Target, bacterial 2-iminobutanoate/2-iminopropanoate deaminase: MSRPPAPYSSARRAGELLFVSGQLGYLPDGRLAEGLAAQARQALANLEEVLAAHGLSRDDVVKCQVFLSSIEDWSDFNAVYKEHFNRPYPARSALGVRLHPGVLVEIEAVALCRTP

Starting nanobody, numbered sequentially like the target: QVQLVESGGGLVQAGGSLRLSCAASGRTSSILSVGWFRQAPGKEREFVAAITRETGRTYYADSVKGRFTISRDNAKNTVYLQMNSLKPEDTAVYYCAAKTTFQGFWREGDDDVYWGQGTQVTVSS

In silico complex, binder last:
Amino acid sequence: MSRPPAPYSSARRAGELLFVSGQLGYLPDGRLAEGLAAQARQALANLEEVLAAHGLSRDDVVKCQVFLSSIEDWSDFNAVYKEHFNRPYPARSALGVRLHPGVLVEIEAVALCRTP
Amino acid sequence: QVQLVESGGGLVQAGGSLRLSCAASGRTSSILSVGWFRQAPGKEREFVAAITRETGRTYYADSVKGRFTISRDNAKNTVYLQMNSLKPEDTAVYYCAAKTTFQGFWREGDDDVYWGQGTQVTVSS
């Protein structure tokens, strides 16, 4: 018996762009990583896994949108972010917003697809 | 959709080894990670190990680190759990599960999680 699909995609290709849904700092076992830096690293690792499923990597990301549960985490987030991406960095917005309980960061991305 | 079939369970003496397999079929290209969970009678299902499909990152519960190894063969759409140095405490039904997103929990009924039927592992003293 097949399940109905979730009402969202992990990623959706449109022309030359791949739109990747927001990634959270969940470990594959379902636990949230502890603390902003660990959640940011895990969210970025999860983003990399989704990109890899489409033949892409962090170097193909052209835009990120970052949601922080506290805008005061901006500097700590940036430290992790800068270690993850190579220059030139993606275009970026970062916002303070309410997230699900325990979630400190969510990252969505747009990547440029390689022509097959 | 994704279907998962576990195999390789059985009865083994303490100190022995078993290798579990989780074969996936259906829309396997949507799978981002595969995990193993176990449930002993009267206990909650607990995480054992997981591997991500594309980048191969591995995660282990503290209770199995150094004894169990998770691996994958993407060409066969199969994930393996090599269980060494087995203890009676490892006795449980082992379930594999596949996630198609990283947005939260391994829960039955979630649209992004698919579960196998389970395979029994019994470790005798």

All structures and outcomes are computational predictions, with no confirmation by experiment.

## Design 1

Modelled with the target, the variant carrying leucine 32 to tyrosine (CDR1), phenylalanine 102 to proline and phenylalanine 105 to proline (both CDR3) binds about as well as the starting template. Tyr32 extends from target Val50 to Glu49 and Ala53, whereas Pro102 loses target Asn46 and Glu49, and Pro105 loses target Tyr26. Gains and losses may cancel, and the template is kept.

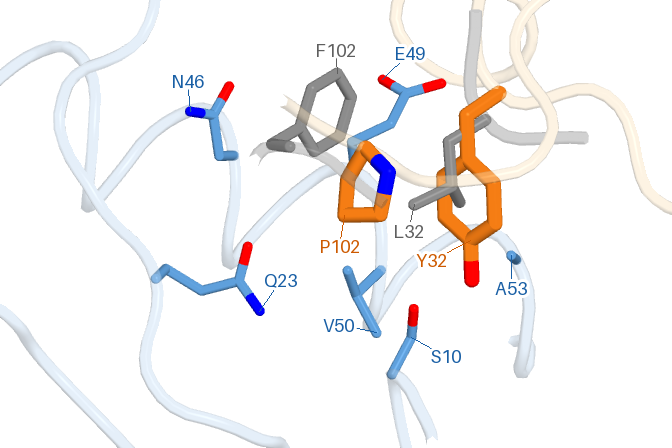
Phenylalanine 102 to proline and leucine 32 to tyrosine (old side chains gray, new orange), with target residues including Asn46, Glu49 and Val50 (blue). These views use one predicted model apiece and draw its polar contacts as dashes; the discussion ignores those that don't recur across predictions.

## Design 2

Here tyrosine 59 to histidine (CDR2) and valine 113 to tyrosine (CDR3) keep predicted binding steady. His59 retains target Pro28 but loses the hydrogen bond to Gln42, and Tyr113 finds no lasting partner. A new salt bridge between binder Asp111 and target Arg3 may compensate.

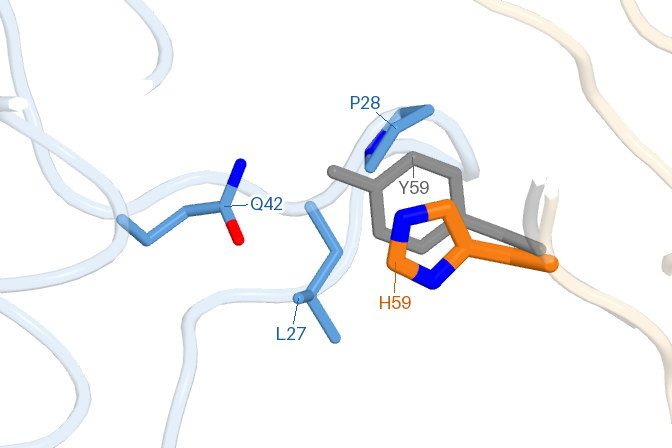
Tyrosine 59 to histidine, with target Leu27, Pro28 and Gln42.

## Design 3

With phenylalanine 102 to lysine, glycine 104 to methionine and phenylalanine 105 to methionine, the nanobody is expected to bind much as before. Lys102 gives up the ring's packing on the target helix, Met104 only grazes the surface, and Met105 lies against target Tyr26 and Gly30. This stretch of CDR3 appears fairly tolerant.

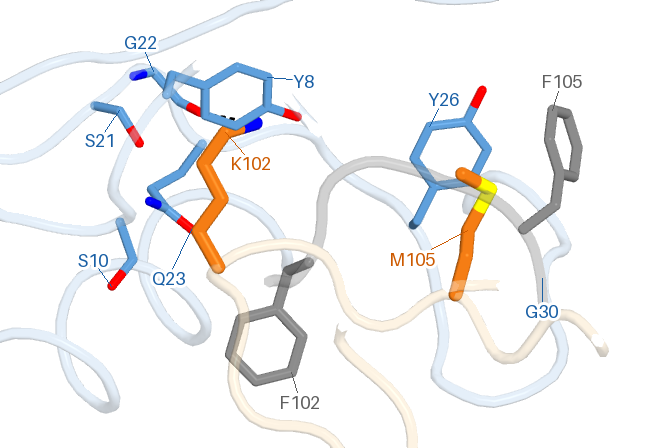
Phenylalanine 102 to lysine and phenylalanine 105 to methionine, with target Tyr8, Gln23, Tyr26 and Gly30.

## Design 4

Aspartate 112 to serine, in CDR3, is predicted to be neutral. The aspartate only brushes target Tyr8 and the serine makes no stable contact, so there is probably little to lose.

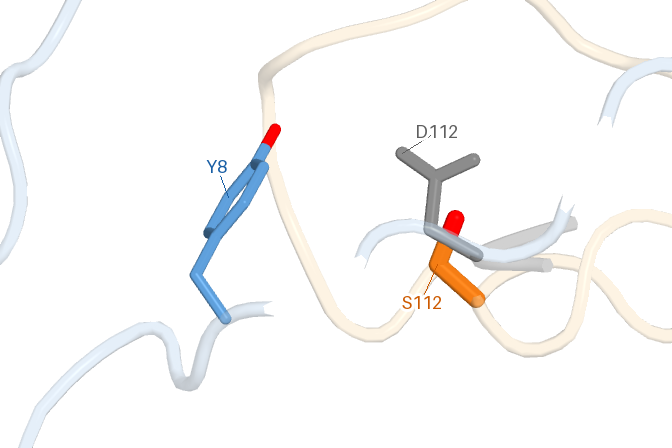
Aspartate 112 to serine, with target Tyr8.

## Design 5

Introducing glutamate 54 to leucine (CDR2), tyrosine 59 to phenylalanine and aspartate 111 to threonine (CDR3) decreases computed affinity. Leu54 keeps the backbone hydrogen bond to target Glu49 but no longer packs against it. Phe59 lacks the hydroxyl that bonded to target Gln42, and Thr111 leaves target Pro5 and Ala6. Any of these losses could contribute.

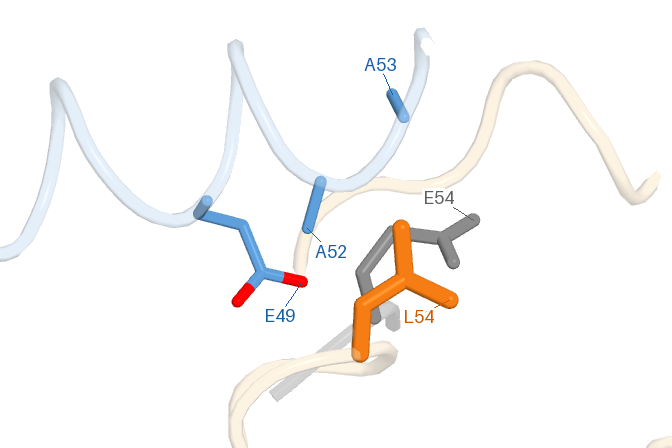
Glutamate 54 to leucine, with target Glu49, Ala52 and Ala53.

## Design 6

Relative to the template, threonine 52 to valine (CDR2) with glycine 104 to alanine makes the predicted interaction far weaker. The complex cannot be modelled reliably, so its contacts are unknown. Valine lacks the hydroxyl through which Thr52 bonds to target Glu49, a plausible cause, although alanine might also restrict CDR3 near target Tyr26.

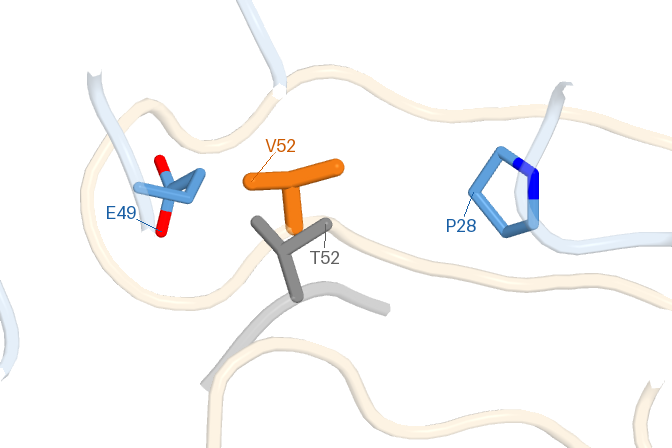
Threonine 52 to valine, with target Pro28 and Glu49.

## Design 7

The alanine 50 to leucine variant (CDR2) is modelled as a much weaker binder. Ala50 sits just within reach of target Pro28, and with leucine no dependable binding arrangement emerges. There may be no room for the larger side chain.

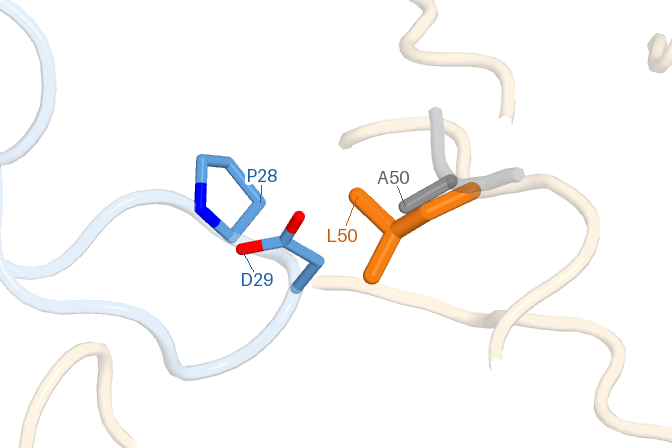
Alanine 50 to leucine, with target Pro28 and Asp29.

## Design 8

Here glycine 109 to arginine, in CDR3, greatly raises predicted binding, and this design becomes the template. Both residues only skim target Arg3, so local contacts do not explain the gain. Elsewhere, binder Thr55 and Tyr59 gain packing against target Glu48 and Gln42, respectively, while binder Gln103 loses its hydrogen bond to target Tyr8.

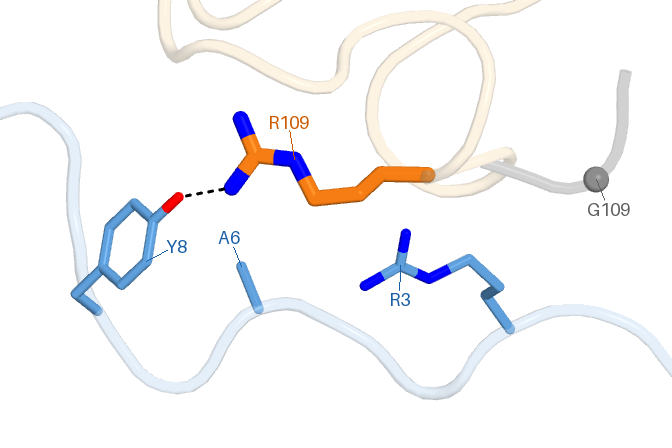
Glycine 109 to arginine, the old binder overlaid on the new pose, with target Arg3, Ala6 and Tyr8.

## Design 9

Phenylalanine 105 to proline, now alone, is expected to make the nanobody bind worse. In this template the ring rests on target His100, whereas proline meets target Tyr26 and Gly30. The packing just gained by binder Thr55 and Tyr59 also disappears, perhaps outweighing new CDR3 hydrogen bonds to target Ser21 and Arg3.

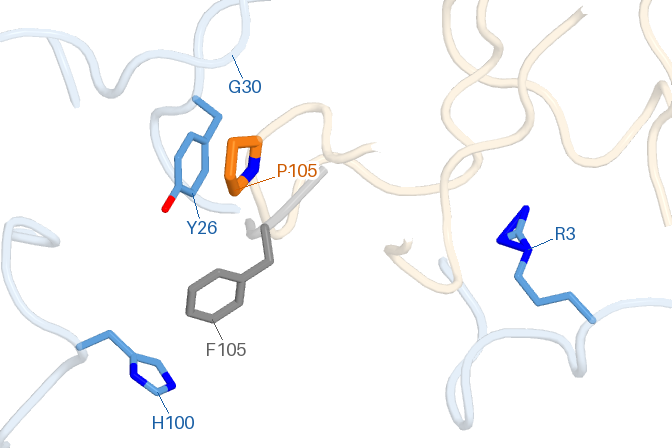
Phenylalanine 105 to proline, with target Tyr26, Gly30 and His100.

## Design 10

Leucine 32 to isoleucine is predicted to give a worse binder. Leucine lies against target Glu49 and Val50, but isoleucine scarcely reaches Glu49, and binder Thr100 loses its backbone hydrogen bond to target Ser10. Branching nearer the backbone probably fits this helix surface less well.

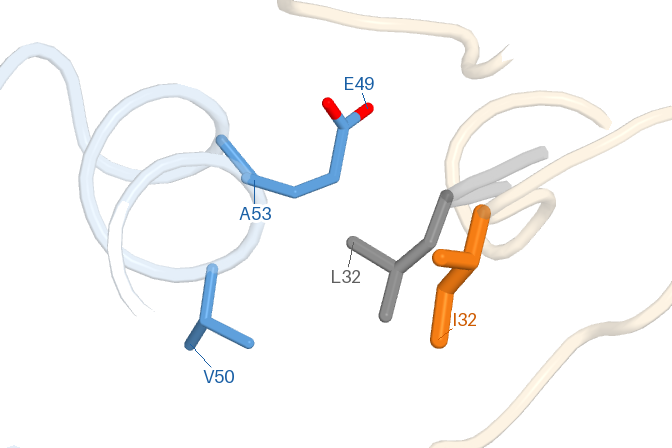
Leucine 32 to isoleucine, with target Glu49, Val50 and Ala53.

## Design 11

Introducing glutamate 54 to alanine, phenylalanine 102 to leucine and arginine 109 to glycine leaves computed affinity essentially unchanged. Ala54 preserves the backbone bond to target Glu49, Leu102 covers target Asn46 and Glu49 as the ring did, and Gly109 remains peripheral. New CDR3 packing on target Leu24, Gly30 and Arg31 may offset the helix contacts lost by binder Leu32.

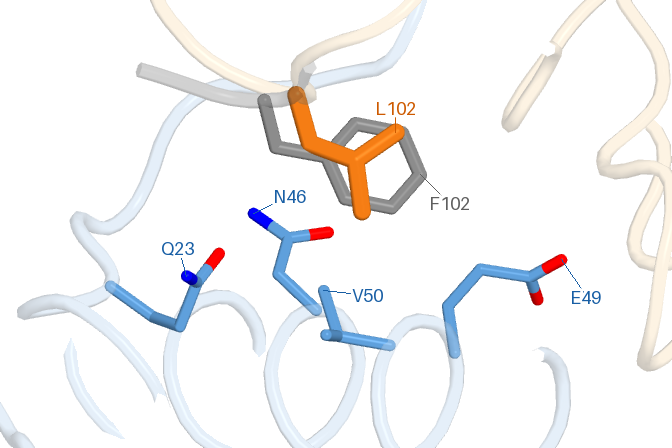
Phenylalanine 102 to leucine, with target Asn46, Glu49 and Val50.

## Design 12

Compared with the template, threonine 55 to histidine (CDR2) makes the modelled interaction far weaker. Histidine retains the packing on target Glu48 and Glu49 and the hydrogen bonds to Glu49, so its own contacts do not explain the drop. Binder Leu32 and Glu54 lose packing on that glutamate, suggesting that the ring disturbs its neighbours.

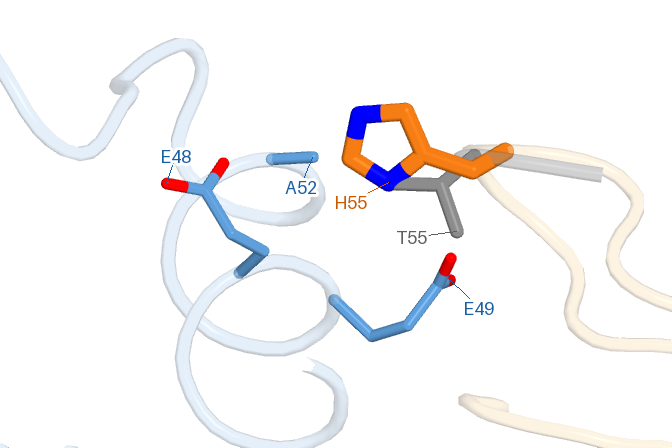
Threonine 55 to histidine, with target Glu48, Glu49 and Ala52.

## Design 13

The phenylalanine 102 to proline variant, modelled in complex, appears to bind more weakly. The residue trades target Asn46 and Glu49 for Ser10, the nanobody shifts, and its Leu32 loses the helix. Proline is tolerated alongside other mutations in design 1, so its cost seems to depend on context.

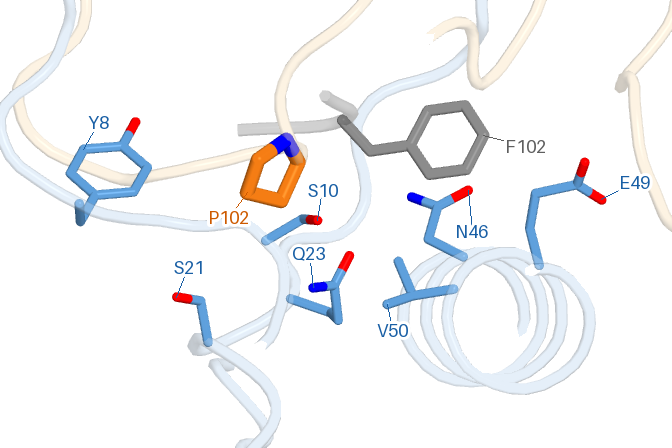
Phenylalanine 102 to proline, with target Ser10, Asn46 and Glu49.

## Design 14

Here serine 33 to isoleucine (CDR1), glutamate 54 to alanine and phenylalanine 105 to proline raise predicted binding, and all enter the template. Ile33 adds nonpolar packing on target Pro28, where serine had no lasting contact. Ala54 still meets target Ala52 and Ala53, and Pro105 exchanges target His100 for Tyr26 and Gly30. Since Pro105 alone is unfavorable, the gain presumably needs at least one of its companions.

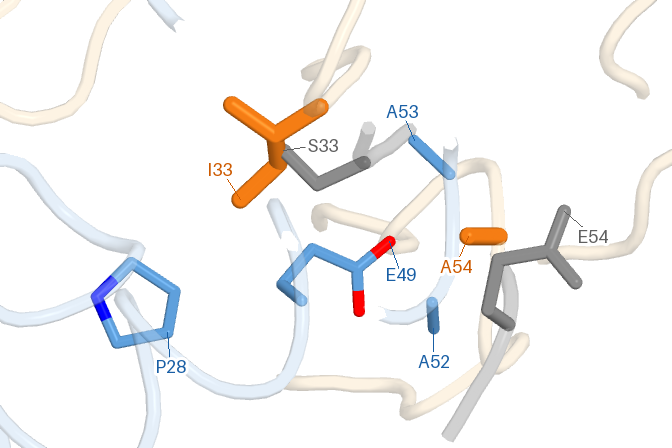
Glutamate 54 to alanine and serine 33 to isoleucine, with target Pro28, Glu49, Ala52 and Ala53.

## Design 15

With arginine 53 to asparagine, in CDR2, the nanobody is expected to bind no differently. Both residues bond to target Glu49 through their backbone, which probably makes the side chain replaceable.

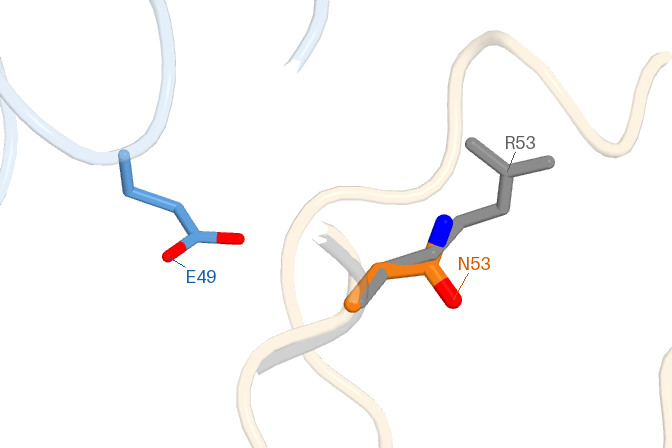
Arginine 53 to asparagine, with target Glu49.

## Design 16

Arginine 53 to tyrosine is predicted to be a neutral change. The backbone bond to target Glu49 persists, and the ring adds no contact.

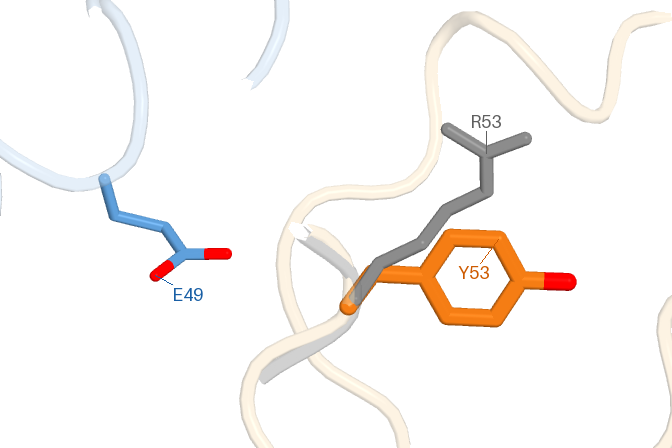
Arginine 53 to tyrosine, with target Glu49.

## Design 17

Introducing arginine 53 to glycine and tyrosine 59 to glutamate leaves computed affinity about the same. Even glycine maintains the bond to target Glu49. Glu59 stays against target Pro28 but approaches the like-charged Asp29, which loses contact with binder Trp106, at no evident net cost.

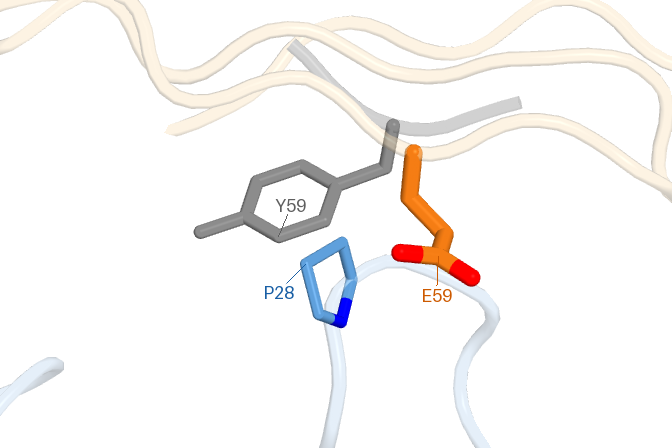
Tyrosine 59 to glutamate, with target Pro28.

## Design 18

Relative to the template, threonine 101 to serine (CDR3) with arginine 109 to glycine strengthens the predicted interaction, and both are kept. Ser101 retains packing on target Tyr8 and adds a hydrogen bond to it, while position 109 stays at the fringe of target Arg3. Serine may orient its hydroxyl more freely, but its effect is not isolated.

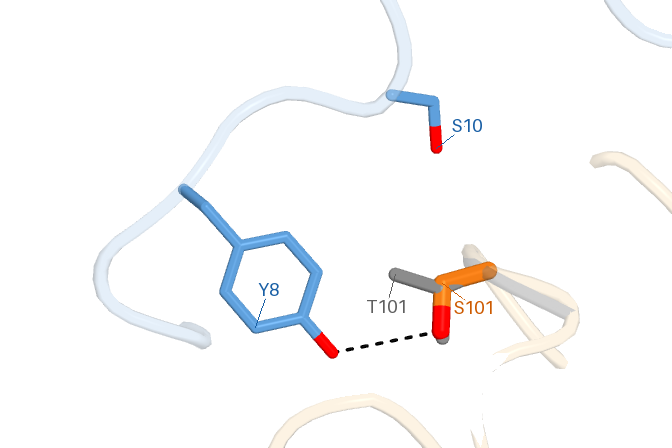
Threonine 101 to serine, with target Tyr8 and Ser10.

## Final design

Design 18 is the best overall and is predicted to bind far better than the start. It carries serine 33 to isoleucine, glutamate 54 to alanine, threonine 101 to serine and phenylalanine 105 to proline.

Sequence: QVQLVESGGGLVQAGGSLRLSCAASGRTSSILIVGWFRQAPGKEREFVAAITRATGRTYYADSVKGRFTISRDNAKNTVYLQMNSLKPEDTAVYYCAAKTSFQGPWREGDDDVYWGQGTQVTVSS

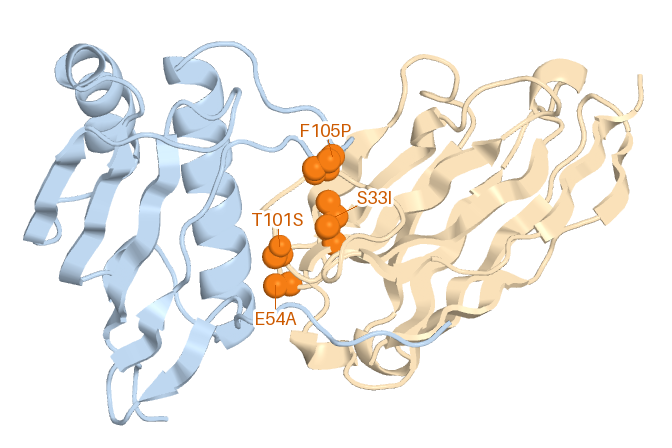
The final complex, target pale blue and binder pale orange, with side chains that differ from the start as orange spheres.

The predictions favor a binder that surrounds target Glu49 with hydrogen bonds from CDR2, using small hydroxyl side chains at Thr52 and Thr55 and the backbone of residues 53 to 55. Nonpolar Leu32 and Phe102 of the binder cover the same helix. Binder Ile33, Phe47, Tyr59, Pro105 and Trp106 offer largely nonpolar surfaces to the target loop from Tyr26 to Asp29, while polar Ser101, Gln103 and Asp111 in CDR3 engage the target segment from Pro5 to Tyr8.

Binder positions 53 and 112 tolerate the substitutions tried, and Arg109, although helpful when introduced, is dispensable in later combinations. The predictions disfavor bulk at 50 or 55, isoleucine at 32, valine at 52 paired with alanine at 104, and proline introduced alone at 102 or 105.